# Changing a nanobody step by step against a RelE/ParE family toxin

The target is a type II toxin-antitoxin system RelE/ParE family toxin from Paratractidigestivibacter sp., possibly one domain of it. All structures and outcomes here are computed predictions, untested by experiment.

Target: MVRLLARAYEDLLGLDAHHGRTGGAEPFPSDVVIDKLRLLEEFPLAGPLHHDRYLADRGYRKLLADKWLAIYRVEGNDVLVARVFHQRADYLKGLKGAFGE

Starting nanobody: QVQLQESGGGLVQAGGSLTLSCAVSGLSISLLNTGWFRQAPGKEREFVAAIRGLSGSTYYTDSVKGRFTISRDNAKNTVFLQMNSLKPEDTAVYYCAAERRYSPYVSPDPDDYGYWGQGTQVTVSS

Folding the sequences together gives this model.
Amino acid sequence: MVRLLARAYEDLLGLDAHHGRTGGAEPFPSDVVIDKLRLLEEFPLAGPLHHDRYLADRGYRKLLADKWLAIYRVEGNDVLVARVFHQRADYLKGLKGAFGE
Amino acid sequence: QVQLQESGGGLVQAGGSLTLSCAVSGLSISLLNTGWFRQAPGKEREFVAAIRGLSGSTYYTDSVKGRFTISRDNAKNTVFLQMNSLKPEDTAVYYCAAERRYSPYVSPDPDDYGYWGQGTQVTVSS
């Protein structure tokens, strides 16, 4: 099952905060990411292992959707989406602390 | 595989209440726009209510506004339809459905839904 962890859910909601102000017919950024995440139901290994060795050793993968990067891992039959960041965000220091548990 | 399983249908007197449940597997309901459709004998399948997966925004057809409430429990990955003040006209097979493709808005068109449950019968006697 593809699951959103609490922080990933909040990250996705945050992507739409500015888009919703325009009221346009264009897709919300979160919907673009969600459409790509649905791929993981059939292809859980579609995202390559994360480029950072420490995260890769812990099984974390990245999936690019437009300019957004979903960080996830496979645990048994579940795909756990942990975070969604802008692809250029400097997130590694904070993220390693969160995954250290 | 995304799968939907309805439950909670049955026979109820007019003015009564029922709660329908839709258990979803394969994807988090936060990744799906999920809704309820119904089909009375000899009629086309019609939109009842839907909930947008991420925002939780809800949408209703006019004939059920104020009587039906769609809700969800993300921890159980389940969508609910609370039906109050039921009328004989509400008698139908109720289907849970989810949009297969990306959609910026919840659709009332059954052709936009790619995942369907088997249906549950709701019968409202006068």

Numbering runs sequentially along each chain, not by an antibody scheme. The binder's CDR1 lies along the target's first strand, with G26 and S28 hydrogen-bonding backbone to backbone with target V2. In CDR2, L54 rests against the helix carrying target Y9, and R52 pairs with target D31. CDR3 meets the helix carrying target D35 and R38.

Each step alters binder residues in the parent, the best design so far.

## Step 1: S30→V

S30, in CDR1, rests against target Y9. With valine, computed binding goes up, and this design becomes the parent. V30 keeps that contact and also reaches target L4, so a nonpolar side chain probably suits this greasy patch better than a hydroxyl.

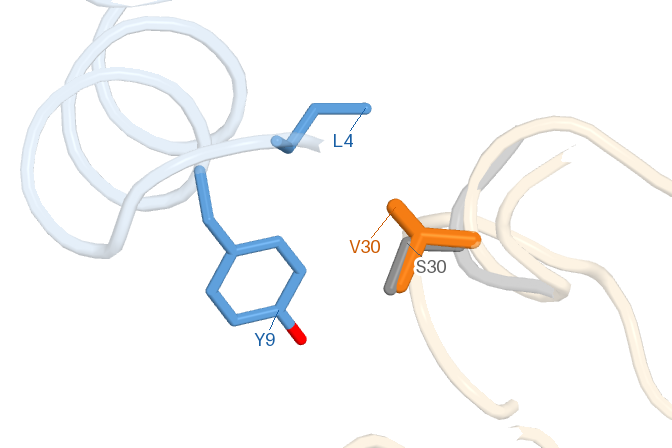
S30→V beside target L4 and Y9, with the old side chain gray, the new one orange and target residues blue. These views use one predicted model apiece and draw its polar contacts as dashes; the description keeps to bonds found in a majority of the models.

## Step 2: L27→Y and P104→N

L27, in CDR1, lies against target V2, R38 and E41, while P104 in CDR3 only grazes target D31. Predicted affinity falls sharply, and no reliable binding arrangement emerges. Tyrosine may crowd the leucine's site, or losing proline may loosen CDR3; the pair cannot be separated.

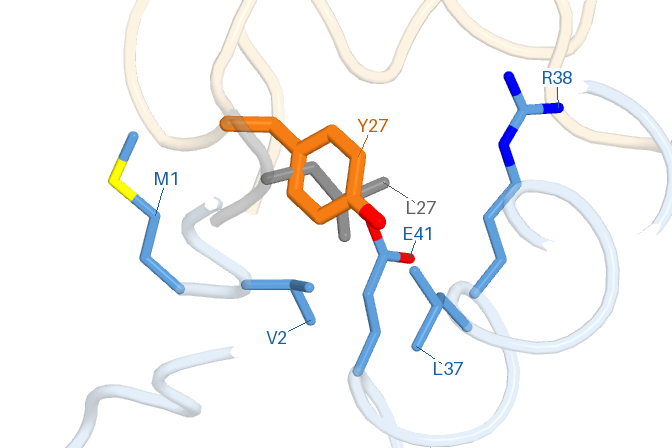
L27→Y with target V2, R38 and E41.

## Step 3: S28→E and L31→F

In CDR1, S28 pairs with the backbone of target V2. L31 nestles against target V2, L4 and I34, and its backbone bonds to target R38. The calculation strongly disfavors these changes and cannot place the binder with confidence. The ring may be too bulky, though the added charge could also be responsible.

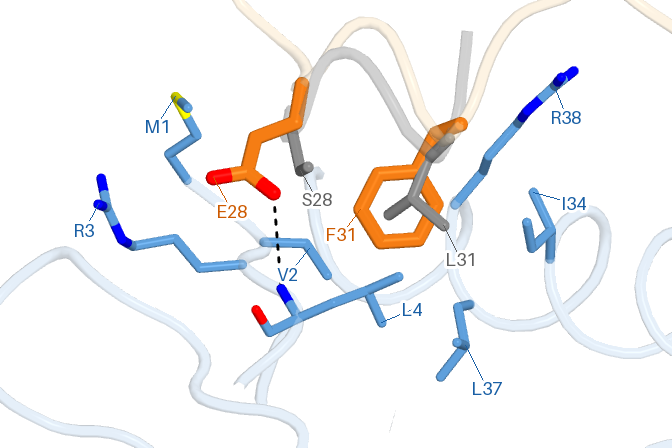
S28→E and L31→F near target V2, L4, I34 and R38.

## Step 4: L54→F

L54, in CDR2, sits among target Y9, L12, L13 and I34, with a backbone hydrogen bond to that tyrosine. Phenylalanine is expected to hurt badly, leaving no dependable model of the complex. It is still hydrophobic, so size or shape is the likely problem.

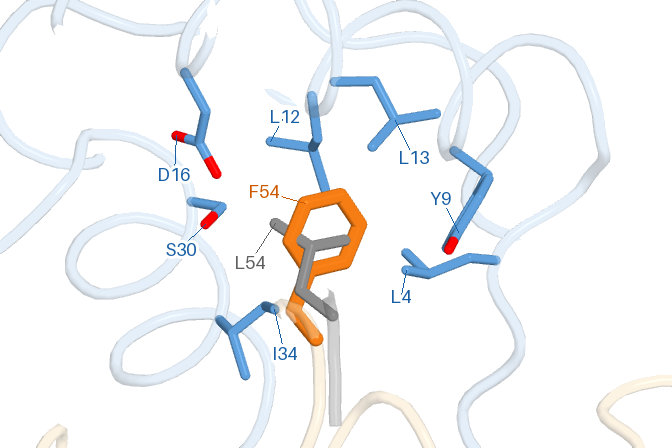
L54→F among target Y9, L12, L13 and I34.

## Step 5: L54→V

The same leucine, in its hydrophobic pocket, now becomes a shorter residue. Computed binding goes down. V54 keeps the backbone bond and touches target L12, L13, S30 and I34, but no longer packs against target Y9. The pocket seems to fit leucine better than either a larger or a smaller side chain.

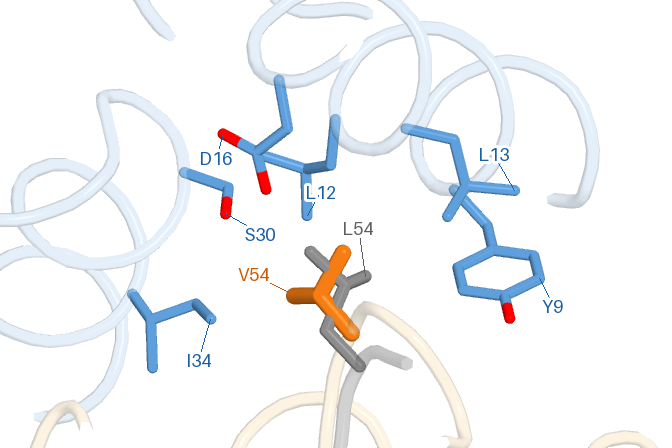
L54→V with target Y9, L12, L13, S30 and I34.

## Step 6: L31→P and R52→K

L31 contacts target V2, L4, I34 and R38, and R52 in CDR2 forms a salt bridge with target D31. Predicted affinity drops steeply, with no trustworthy placement of the binder. Proline could distort CDR1, and lysine keeps the charge but lacks arginine's broad hydrogen-bonding tip. Either or both may matter.

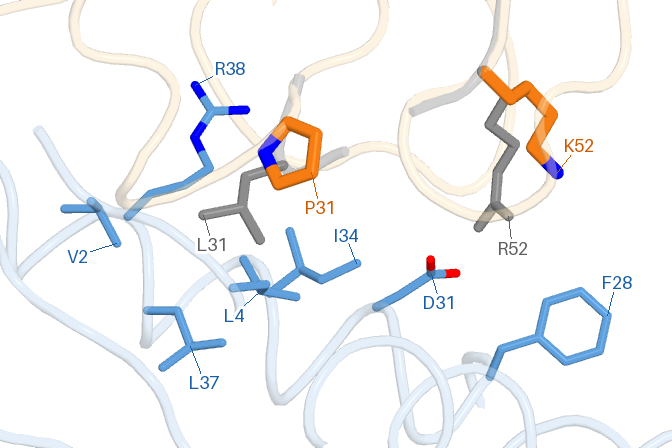
L31→P and R52→K, laid onto the parent's pose, near target V2, L4, D31 and I34.

## Step 7: S55→T and D111→S

Neither S55 in CDR2 nor D111 in CDR3 touches the target steadily. The calculation favors the pair, and both changes are carried forward. The new residues make no lasting contact either, so the interface does not explain the gain.

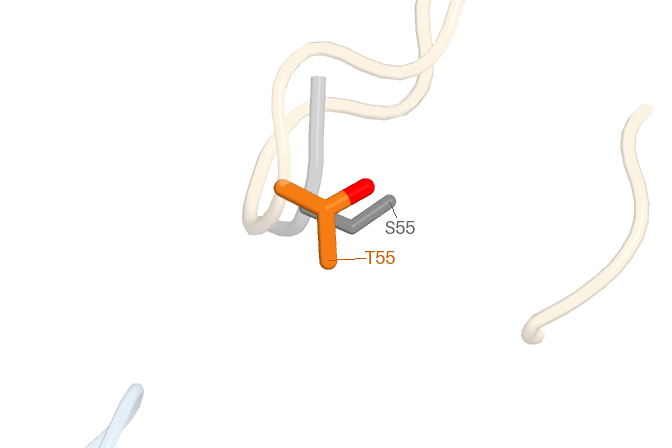
S55→T, with no target residue close enough to draw.

## Step 8: G26→Y

G26, in CDR1, bonds backbone to backbone with target V2. Tyrosine here is expected to hurt. The bond survives and Y26 leans on target E41, but binder L27 loses its contact with that glutamate. The ring may simply displace a better interaction.

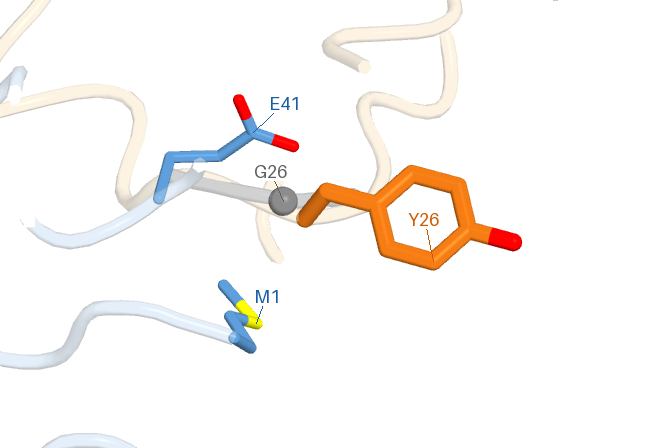
G26→Y near target M1 and E41.

## Step 9: L32→K

L32, in CDR1, only brushes target R38. With lysine, computed binding goes far down, and the binder's position becomes uncertain. Repulsion from the arginine is possible, as is the loss of a hydrophobic side chain that supports the loop.

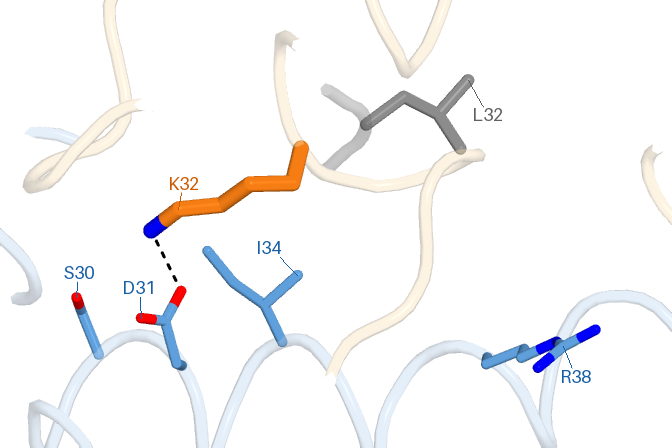
L32→K near target D31, I34 and R38.

## Step 10: Y102→N and D109→S

In the parent, Y102 lies against target D31 and I34, while D109, also in CDR3, has no steady partner. Predicted affinity rises, and both changes are kept. N102 stays against target D31 and gains a hydrogen bond to target R38, although binder framework residue R72 loses one to target Y9. A small amide plausibly suits this charged surface, but S109, still without contacts, may contribute too.

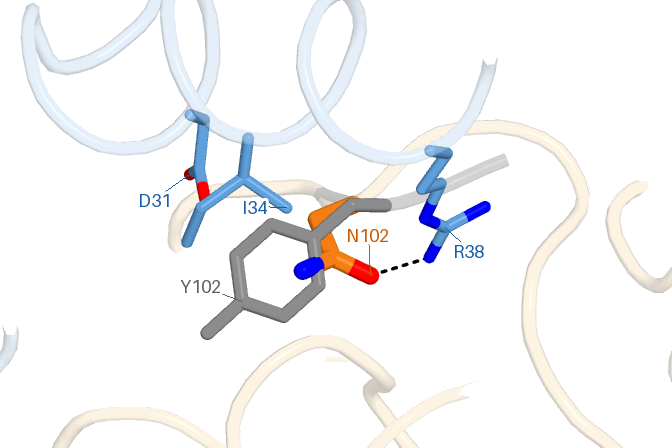
Y102→N with target D31, I34 and R38.

## Step 11: V30→S and R100→N

V30 touches target L4 and Y9, and R100 in CDR3 bonds through its backbone to target R38. Computed binding is essentially unchanged, so the parent stays. The serine only skims target L4, Y9 and I34, while N100 keeps the backbone bond, which needs no particular side chain. The two changes could be masking each other's effects.

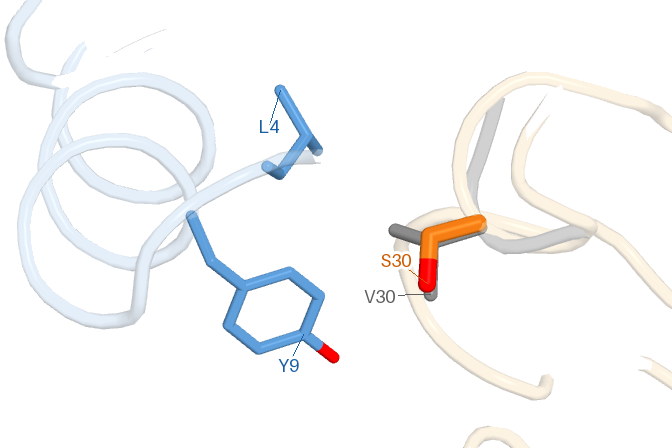
V30→S beside target L4 and Y9.

## Step 12: V30→A

The valine against target L4 and Y9 is now trimmed to alanine. This is expected to help, and A30 joins the parent. It packs against target Y9 alone, and binder R72 regains its hydrogen bond to that tyrosine. Reaching target L4 thus appears unnecessary; a methyl may keep the site nonpolar while leaving room for the bond.

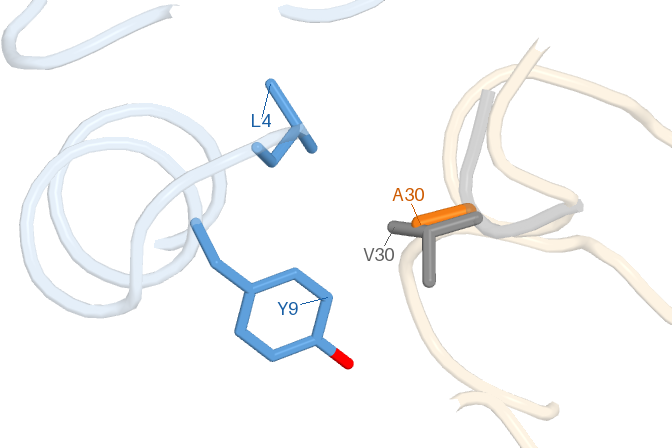
V30→A beside target L4 and Y9.

## Step 13: L32→A

L32, with its light touch on target R38, is replaced by a small, neutral residue. The change is heavily disfavored by the calculation, which finds no convincing complex. Since alanine and lysine both fare poorly, charge alone cannot be the explanation. The leucine probably helps hold CDR1 in shape.

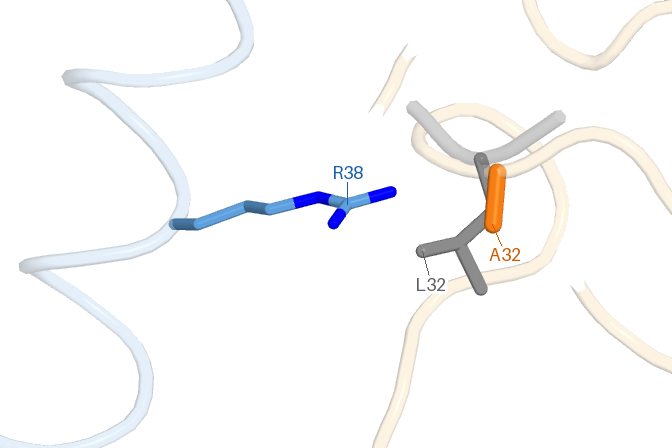
L32→A near target R38.

## Step 14: L27→R

L27 lies against target V2, R38 and E41. With arginine, predicted affinity falls a long way. R27 makes a salt bridge with target E41 but presses against the like-charged target R38. Binder Q1 and V2 lose their contacts with target E41, and binder G26 loses its backbone bond to target V2. The new ion pair apparently cannot offset the repulsion and disruption.

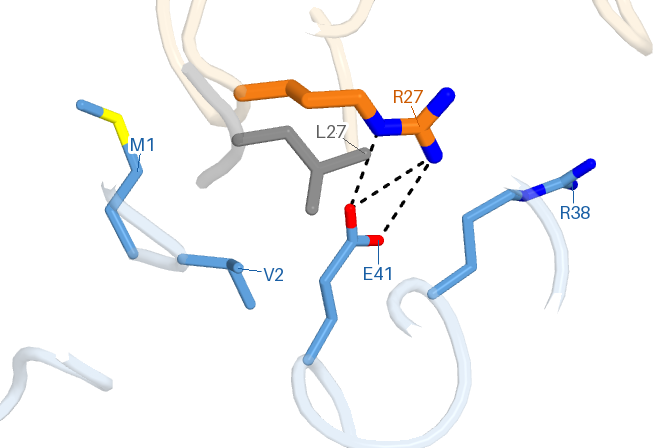
L27→R with target V2, R38 and E41.

## Step 15: R52→E and N102→Y

By now R52 bridges to target D16 and D31 and rests on target F28, while N102 hydrogen-bonds to target D31 and R38. Computed binding goes down drastically, and no credible pose results. Earlier parents tolerated Y102, so a glutamate facing aspartates is the likelier cause, though it is not tested alone.

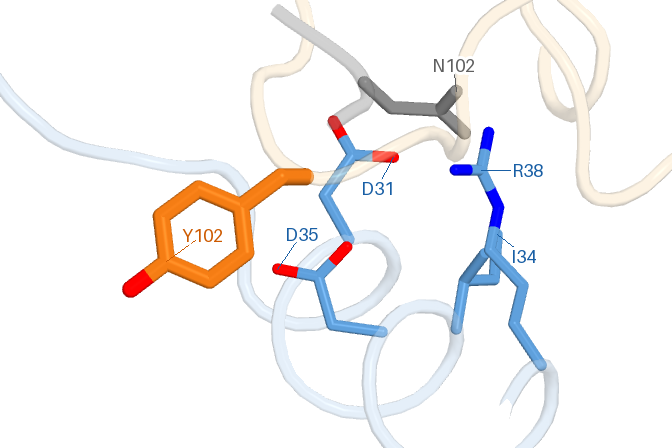
R52→E and N102→Y, laid onto the parent's pose, near target D31, I34, D35 and R38.

## Step 16: S103→N and Y115→S

In CDR3, S103 is in faint contact with target D31, and Y115 with target R38. Together the changes are expected to hurt. N103 remains marginal, S115 has no steady contact, and binder V2 comes away from target E41. The tyrosine may brace the binder's N-terminus, but neither change is isolated.

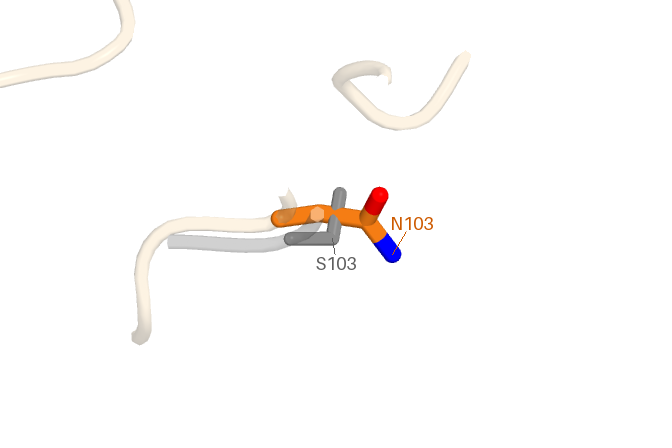
S103→N, with no target residue close enough to draw.

## The resulting design

The best design comes from step 12 and carries S30→A, S55→T, Y102→N, D109→S and D111→S. Its predicted binding is far better than that of the start, and its interface is modelled with confidence.

Final nanobody: QVQLQESGGGLVQAGGSLTLSCAVSGLSIALLNTGWFRQAPGKEREFVAAIRGLTGSTYYTDSVKGRFTISRDNAKNTVFLQMNSLKPEDTAVYYCAAERRNSPYVSPSPSDYGYWGQGTQVTVSS

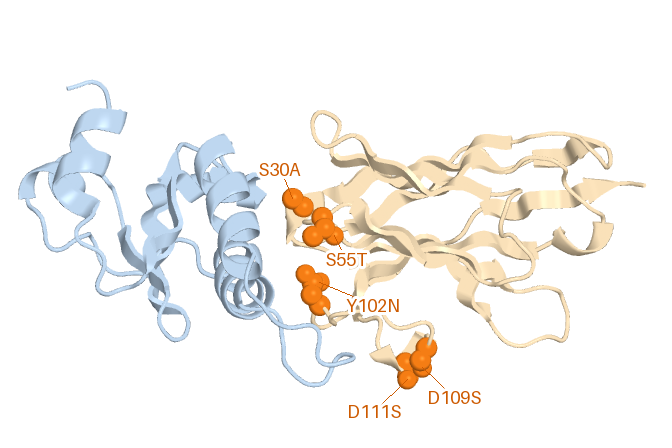
The whole final complex, with the target pale blue, the binder pale orange and side chains that differ from the start as orange spheres.

## What this target wants

The predictions favor a CDR1 whose backbone pairs with target V2 through binder positions 26 and 28, with glycine preferred to tyrosine at 26. Leucine suits binder position 27, against target V2, R38 and E41, and position 54, among target Y9, L12 and L13. Binder L31 covers target V2, L4 and I34, though it is never changed alone. Position 30 does best with a small nonpolar residue beside target Y9, and L32 appears to matter despite scant contact.

On the charged surface, the models favor complementary partners: binder R52 for target D16 and D31, binder R101 for target D35, and binder N102 and the CDR3 backbone for target R38. The support for these side chains comes from contacts and paired changes, so it is less certain.

The calculations argue against aromatic rings in place of the interface leucines, shortening binder L32 or L54, placing a positive charge beside target R38, and probably placing a negative one opposite target D16 and D31.